Side-chain swaps in a minibinder against a Streptomyces SsgA family protein

The site posed a mixed chemical problem: a binder had to cover greasy helical side chains, pair with an exposed strand edge, and accommodate the acidic groups scattered around both. The target was an SsgA family sporulation and cell division regulator from Streptomyces. All structures and binding effects described here were computed, and none were measured.

Target sequence: MSTPVDATFCYDVDDPFVVRAEFRPMHDSSVTWDLGRDLLDSGTKDTAGAGEVRVWPLLADRGDNSVFLRIGPPRASALFEIDLSGLRAWLRRTYLHVPRGSEADRIDWGALARRLLTDS

Starting binder, 79 residues: MSLREEARELLEKDREFFAELFRRGGIEEVSFEGDTLVIRLPDREVRYDDERFEEVLRILLEFLAMVDSEGYARPRPPQ

Co-folded model of the target and the binder:
Amino acid sequence: MSTPVDATFCYDVDDPFVVRAEFRPMHDSSVTWDLGRDLLDSGTKDTAGAGEVRVWPLLADRGDNSVFLRIGPPRASALFEIDLSGLRAWLRRTYLHVPRGSEADRIDWGALARRLLTDS
Amino acid sequence: MSLREEARELLEKDREFFAELFRRGGIEEVSFEGDTLVIRLPDREVRYDDERFEEVLRILLEFLAMVDSEGYARPRPPQ
Repeated sequence: MSTPVDATFCYDVDDPFVVRAEFRPMHDSSVTWDLGRDLLDSGTKDTAGAGEVRVWPLLADRGDNSVFLRIGPPRASALFEIDLSGLRAWLRRTYLHVPRGSEADRIDWGALARRLLTDS
Repeated sequence: MSLREEARELLEKDREFFAELFRRGGIEEVSFEGDTLVIRLPDREVRYDDERFEEVLRILLEFLAMVDSEGYARPRPPQ
């Protein structure tokens, strides 16, 4: 049985491949995940994901649509329900700021190279 | 599966895409020669072939997994 939770999405143009999702099952606690932006976008259209993450839409006859996100191993997964139209509109705004295929232009390649080239 | 094997598999999944991506970033080559990770820049080459390079492999694998994004989900520490 899925339970709707409050969710907040943040997108940082300097971290262009991921979306930060904060889920608040209770008012005094939260869990935060970095999720693939393209994973979420694909999941608004059809089942997407690999391994221990799955995202898929549920299209209701009355247009009250949802996106479900399941994370974790089969015996201990968490399930989150998100408003489909809200998520889709929000993702569209992120793609207006950083279009698909342009993410590489936002990467700090110098920082990445320094991390890959240290001895430790 | 080892970190080396995971990184190799992601790089080979779309070899031409990653080669072009790294080149756009000024990294001429990221590849495996046998069990050795080779990172080539315009002015030098670095080779990693022992267990001390586990941190470098973790950094590379995370970057590749993030860019590939098909199943990317990572928790953040609670606040």

In the starting model, the binder's two helices and two of its strands enclosed the target's helical stretch around W109, L112 and L116. Binder strand 4 lay along target D34 to G36. Each variant was made from the best design so far, called the template, and compared with it.

1. F63L changed a helix 2 residue whose ring had packed against target I107, W109 and L112. Predicted binding showed a large loss relative to the template. Leucine reached target L112 and L116 but neither I107 nor W109, suggesting that a smaller aliphatic group could not span the same hydrophobic surface.

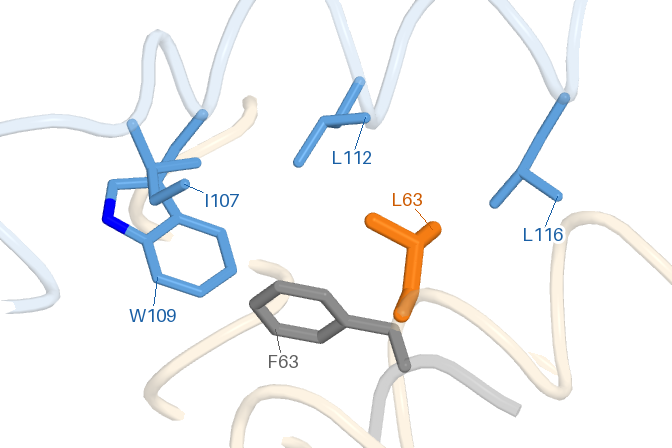
F63L beside target I107, W109, L112 and L116, with the old side chain in gray, the new one in orange and target residues in blue. Each close-up shows one of several predicted models, with close polar atoms joined by dashes; only those that persist from model to model count as bonds in the text.

2. F63I replaced the same ring, again at target I107, W109 and L112. With this swap, binding was expected to weaken. Isoleucine also settled against target L112 and L116, and binder F22 lost its contact with target W109. Hydrophobicity alone seemed insufficient here, and the reach and flat face of phenylalanine probably mattered.

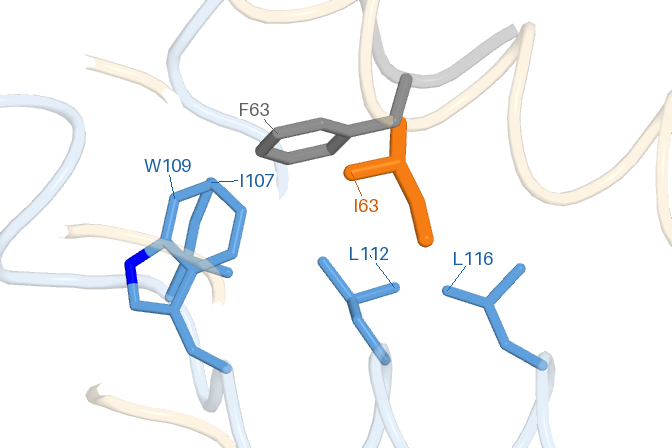
F63I with target I107, W109, L112 and L116.

3. V67R and R74W were combined. Binder V67, in helix 2, had rested on target F17, while R74, in strand 4, had paired backbone to backbone with target D34. Binding was expected to fall far below that of the template. No reliable bound arrangement emerged, so there were no contacts to interpret. A charge on a nonpolar patch might have been costly, but the swaps could not be separated.

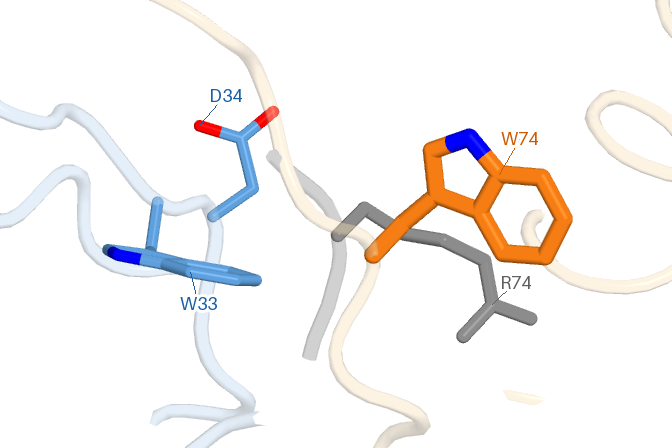
R74W with target W33 and D34.

4. G25Y put an aromatic ring on helix 1, where glycine had only grazed target W109. The predicted effect on binding was strongly unfavorable. The model could not place this binder with confidence. A rigid ring may have been hard to fit so close to the target helix, though that remained a guess.

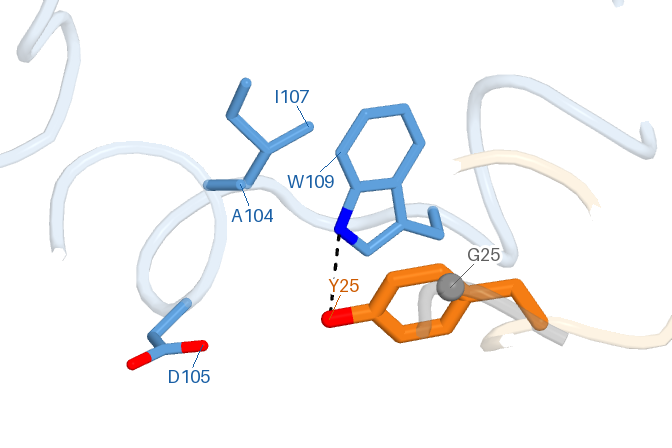
G25Y with target A104, D105, I107 and W109.

5. Y48N came with E70S. Binder Y48, in strand 3, had hydrogen-bonded to the backbone of target L116, and loop residue E70 had brushed target L39, G49 and A50. The computed result was a loss of binding against the template. N48 made no lasting target contact, while S70 stayed as peripheral as the glutamate had been. Asparagine was plausibly too short to replace the tyrosine's hydrogen bond, although neither swap was tested alone.

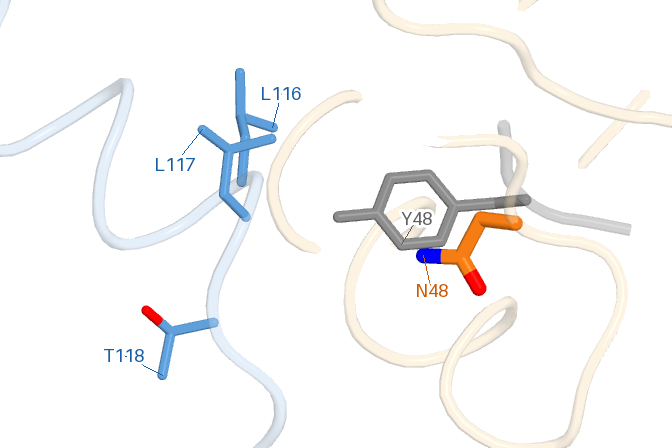
Y48N with target L116, L117 and T118.

6. L21H altered a helix 1 leucine that had lain against target W109. Binding was predicted to strengthen, and this variant became the template. Histidine touched both target A104 and W109. Binder F17 gained the same partners and binder R24 reached W109, while binder I27 left it. A flat, more polar side chain may have let helix 1 settle more fully around the tryptophan.

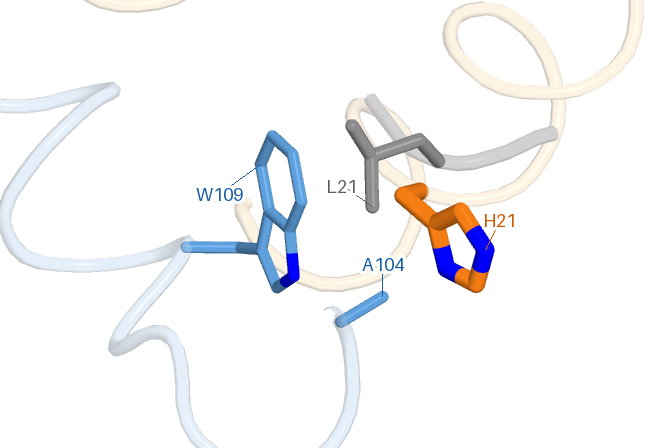
L21H with target A104 and W109, the old binder laid onto the new pose.

7. V56E, E70N and Y72H were made together. Binder V56, in helix 2, had contacted target L116. In the new template, E70 lay against target D38 and hydrogen-bonded to target S42, while Y72, in strand 4, touched target V18 and D34 and paired with the backbone of target G36. Binding was expected to decrease sharply. E56 still met target L116, but N70 and H72 kept only glancing contacts. The lost hydrogen bonds and a carboxylate beside leucine could each have contributed.

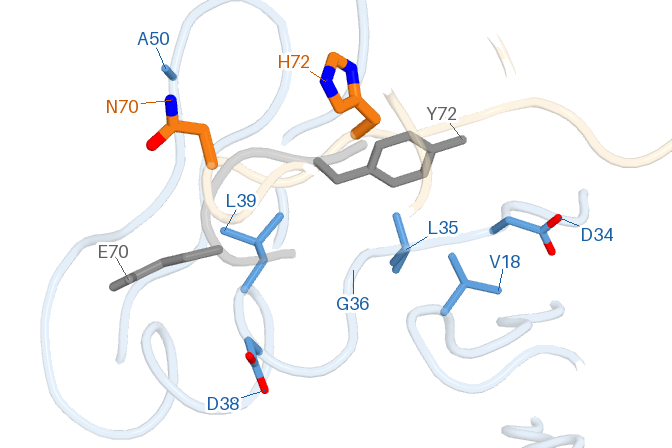
Y72H and E70N with target V18, D34, G36, D38 and L39.

8. K13R, F18L and H21N all fell in helix 1. Binder K13 and F18 had made no persistent target contact, and H21 had touched target A104 and W109. The prediction for binding was favorable, and all three swaps entered the template. R13 and L18 stayed off the target, N21 kept only target W109, and binder L60 lost target L116. These contacts did not explain the gain, though position 21 evidently did not require a ring.

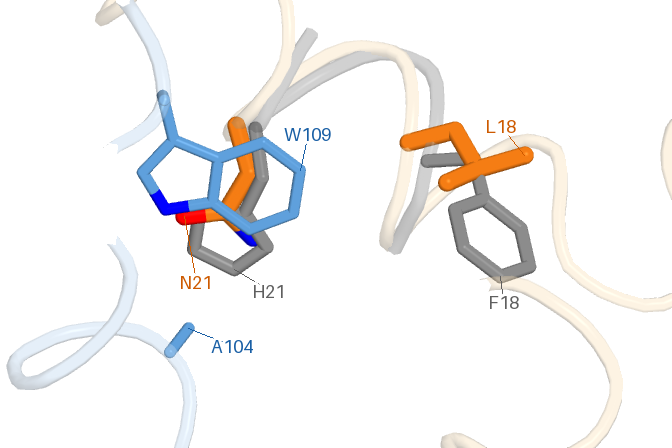
H21N and F18L with target A104 and W109.

9. L11Y, I59L and E70K formed the next variant. Binder L11, in helix 1, had no stable target partner, I59 in helix 2 had packed against target R115 and L116, and E70 had engaged target D38 and S42. Modelled binding showed a large loss against the template. Y11 stayed clear of the target and L59 kept both partners, but K70 merely skimmed target L39 and A50. Lysine formed no salt bridge with target D38, making position 70 a plausible but unproven source of the loss.

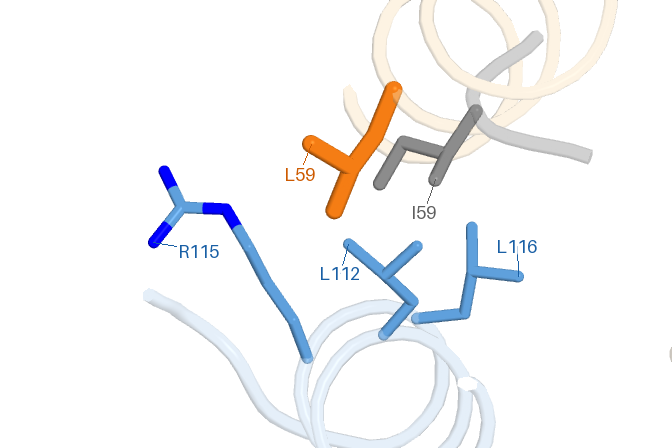
I59L with target L112, R115 and L116.

10. G25K was paired with V56I. Binder G25 had lain just within reach of target W109, G110 and A113, and V56 had contacted target L116. With both applied, binding was predicted to weaken greatly. K25 packed against target W109 and G110, and I56 kept L116. However, binder R24 left target W109, and binder S69 lost hydrogen bonds to the backbone of target F17 and R37. Added bulk at either site may have shifted the binder.

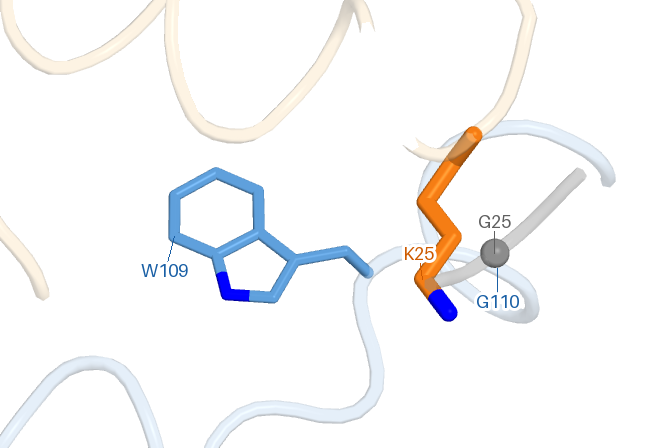
G25K with target W109 and G110.

11. E55N accompanied E70S. Binder E55, in helix 2, had held no regular target contact, whereas E70 had met target D38 and S42. Binding was expected to drop well below the template's. N55 remained uninvolved and S70 only brushed target L39. Neighboring binder S69 lost its hydrogen bonds to the backbone of target F17, R37 and D38, hinting that glutamate had helped position the loop.

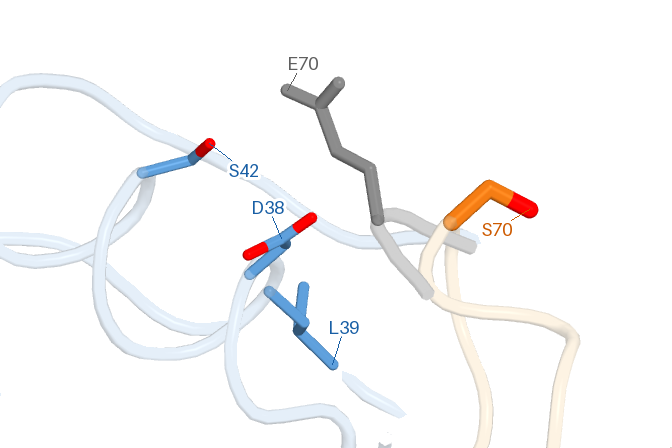
E70S with target D38, L39 and S42.

12. V56N made a polar residue of the helix 2 valine that had rested on target L116. Its computed effect on binding was unfavorable. Asparagine hydrogen-bonded to the backbone of that leucine but no longer packed against it. The new bond probably did not repay the lost nonpolar contact and the cost of stripping water from an amide.

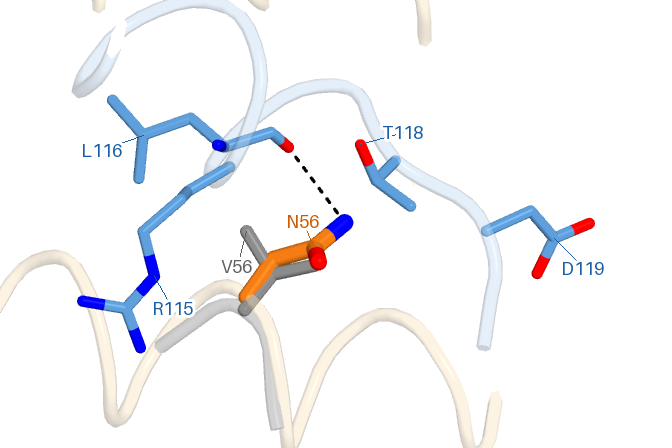
V56N with target R115, L116, T118 and D119.

13. E70L changed only the loop glutamate, which had packed against target D38 and hydrogen-bonded to target S42. The predicted result was weaker binding than the template's. Leucine retained the contact with target D38 but could not bond to S42, and binder S69 lost its links to target F17 and R37. Nonpolar bulk apparently replaced only part of the glutamate's role.

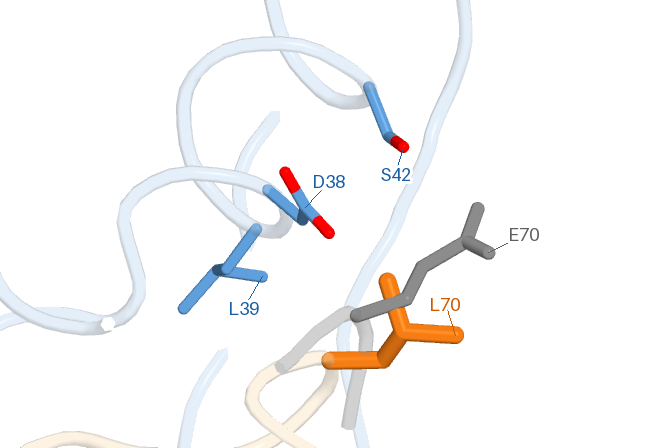
E70L with target D38, L39 and S42.

14. E70Y, R74Q and R76L were applied together. Binder E70 had engaged target D38 and S42, and R74 had paired with the backbone of target D34. R76, just past strand 4, had formed a salt bridge with target D34, bonded to the backbone of target T32 and sat near the like-charged target R20. Binding was expected to weaken markedly. Q74 and L76 preserved the backbone pairing, but the salt bridge vanished, Y70 moved to target A48 and G49, and binder S69 lost hydrogen bonds. Removing the repulsion from target R20 apparently did not offset these changes.

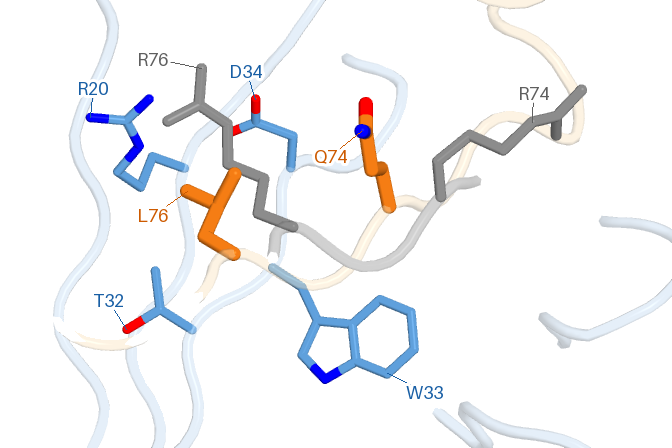
R76L and R74Q with target R20, T32, W33 and D34.

15. E70A trimmed the glutamate that had met target D38 and S42 to a methyl group. Predicted binding decreased steeply relative to the template. Alanine scarcely reached target L39 and G49, and binder S69 lost its bonds to the backbone of target R37 and D38. Together with the milder loss for leucine, this suggested that both the glutamate's length and its polar tip supported the loop.

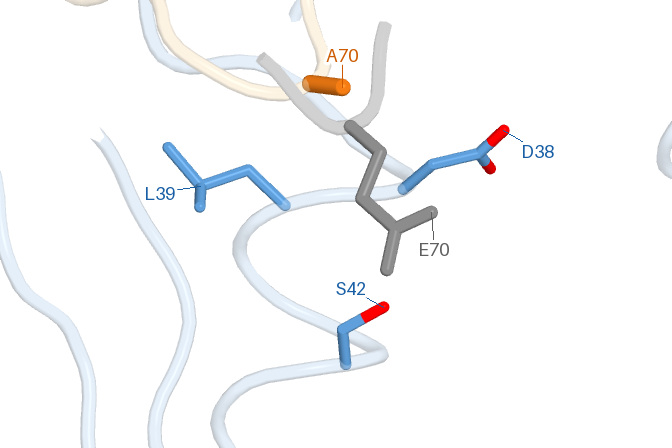
E70A with target D38, L39 and S42.

16. M66Y and V67I changed neighbors in helix 2, where methionine had touched target V18 and valine had touched target F17. The computed verdict on binding was favorable, and the pair was carried into the template. Y66 packed against target D15, F17, V18 and I107 and hydrogen-bonded to D15, while I67 kept target F17. Binder Y72 gave up some packing. Tyrosine seemed suited to this partly greasy, partly acidic patch, although its share of the gain was not isolated.

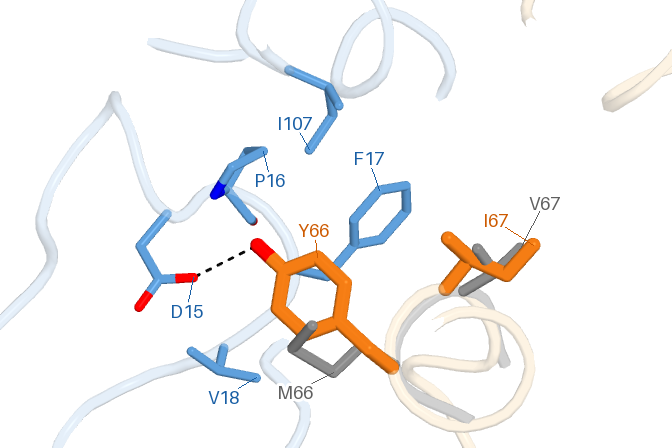
M66Y and V67I with target D15, P16, F17, V18 and I107.

17. Y66D came with P75T. Binder Y66 had bonded to target D15 and covered target F17, V18 and I107, while P75, in strand 4, had lain on target W33. The variant gave a large predicted loss of binding. D66 lost the packing and placed a negative charge near target D15, T75 only grazed target W33, and binder S69 shed hydrogen bonds. Repulsion and reduced nonpolar coverage were both likely contributors.

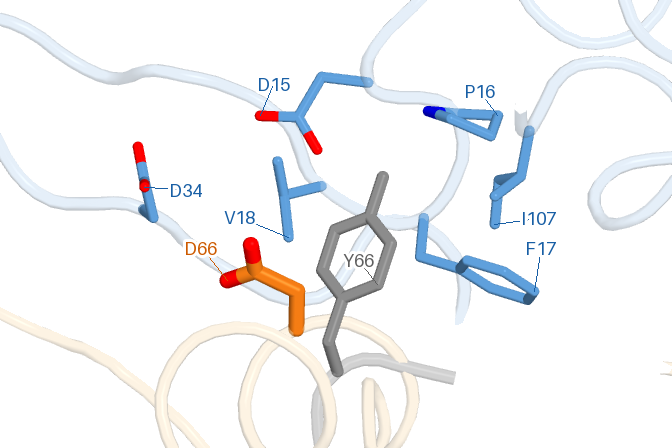
Y66D with target D15, F17, V18 and I107.

18. S69L replaced a loop serine that had hydrogen-bonded to the backbone of target F17, R37 and D38 and paired through its own backbone with target L39. Binding was predicted to become much weaker. Leucine kept only packing against target F17, and binder E70 drew away from target D38. The site probably needed a small hydroxyl group that could fit among backbone atoms and bond to them.

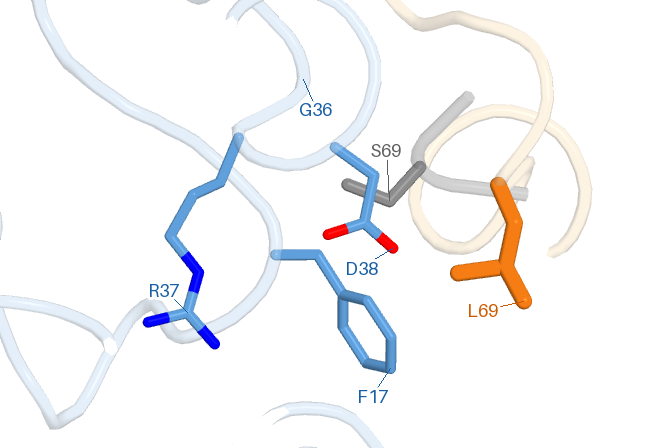
S69L with target F17, G36, R37 and D38.

19. G25M and V56W enlarged two residues. Binder G25 had skimmed target W109, G110 and A113, and V56 had packed against target L116. Binding was expected to decrease relative to the template. M25 reached target W109, L112, A113 and L116, and W56 kept L116, but binder F17 and F22 both lost target W109. The larger side chains may have displaced existing aromatic contacts as they made their own.

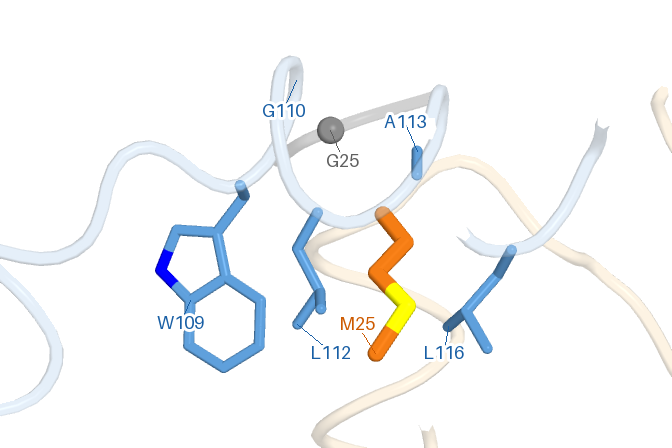
G25M with target W109, G110, L112, A113 and L116.

The best design overall was the variant from paragraph 16, which carried K13R, F18L, L21N, M66Y and V67I. Its predicted binding was far better than that of the starting binder, and its interface was modelled with confidence.

Final binder: MSLREEARELLERDREFLAENFRRGGIEEVSFEGDTLVIRLPDREVRYDDERFEEVLRILLEFLAYIDSEGYARPRPPQ

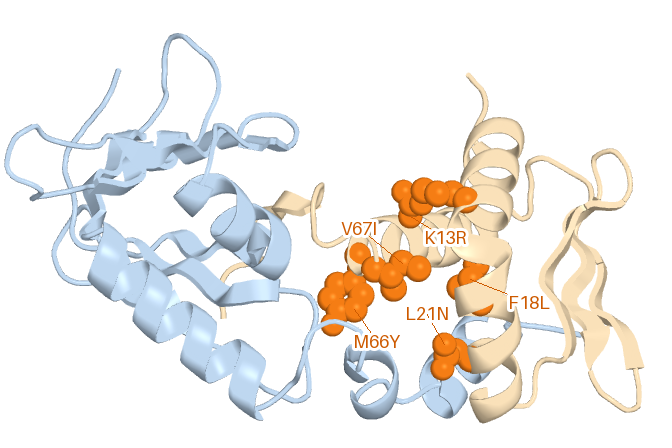
The whole final complex, with the target in pale blue, the binder in pale orange and side chains that differ from the start as orange spheres.

The predictions favored a close nonpolar fit around target W109, L112 and L116. On the binder, that meant phenylalanine at 63, supported by F17 and F22, with compact hydrophobic residues at 56 and 59 and a modest polar residue, histidine or asparagine, at 21. Every variant that filled binder position 25 fared worse, though only tyrosine was tried alone. Beside target D15 and F17, the models preferred the binder pair Y66 and I67.

The predictions also favored keeping the binder's polar anchors: a small hydroxyl at 69 for the target backbone, and glutamate at 70 for target S42, despite the nearby charge of target D38. Binder Y48, Y72, P75 and R76 appeared worth retaining, although they were changed only in combinations. The models argued against shrinking the ring at binder 63, making 56 polar, putting an acid near target D15, or adding bulk that gained new contacts at the expense of established ones.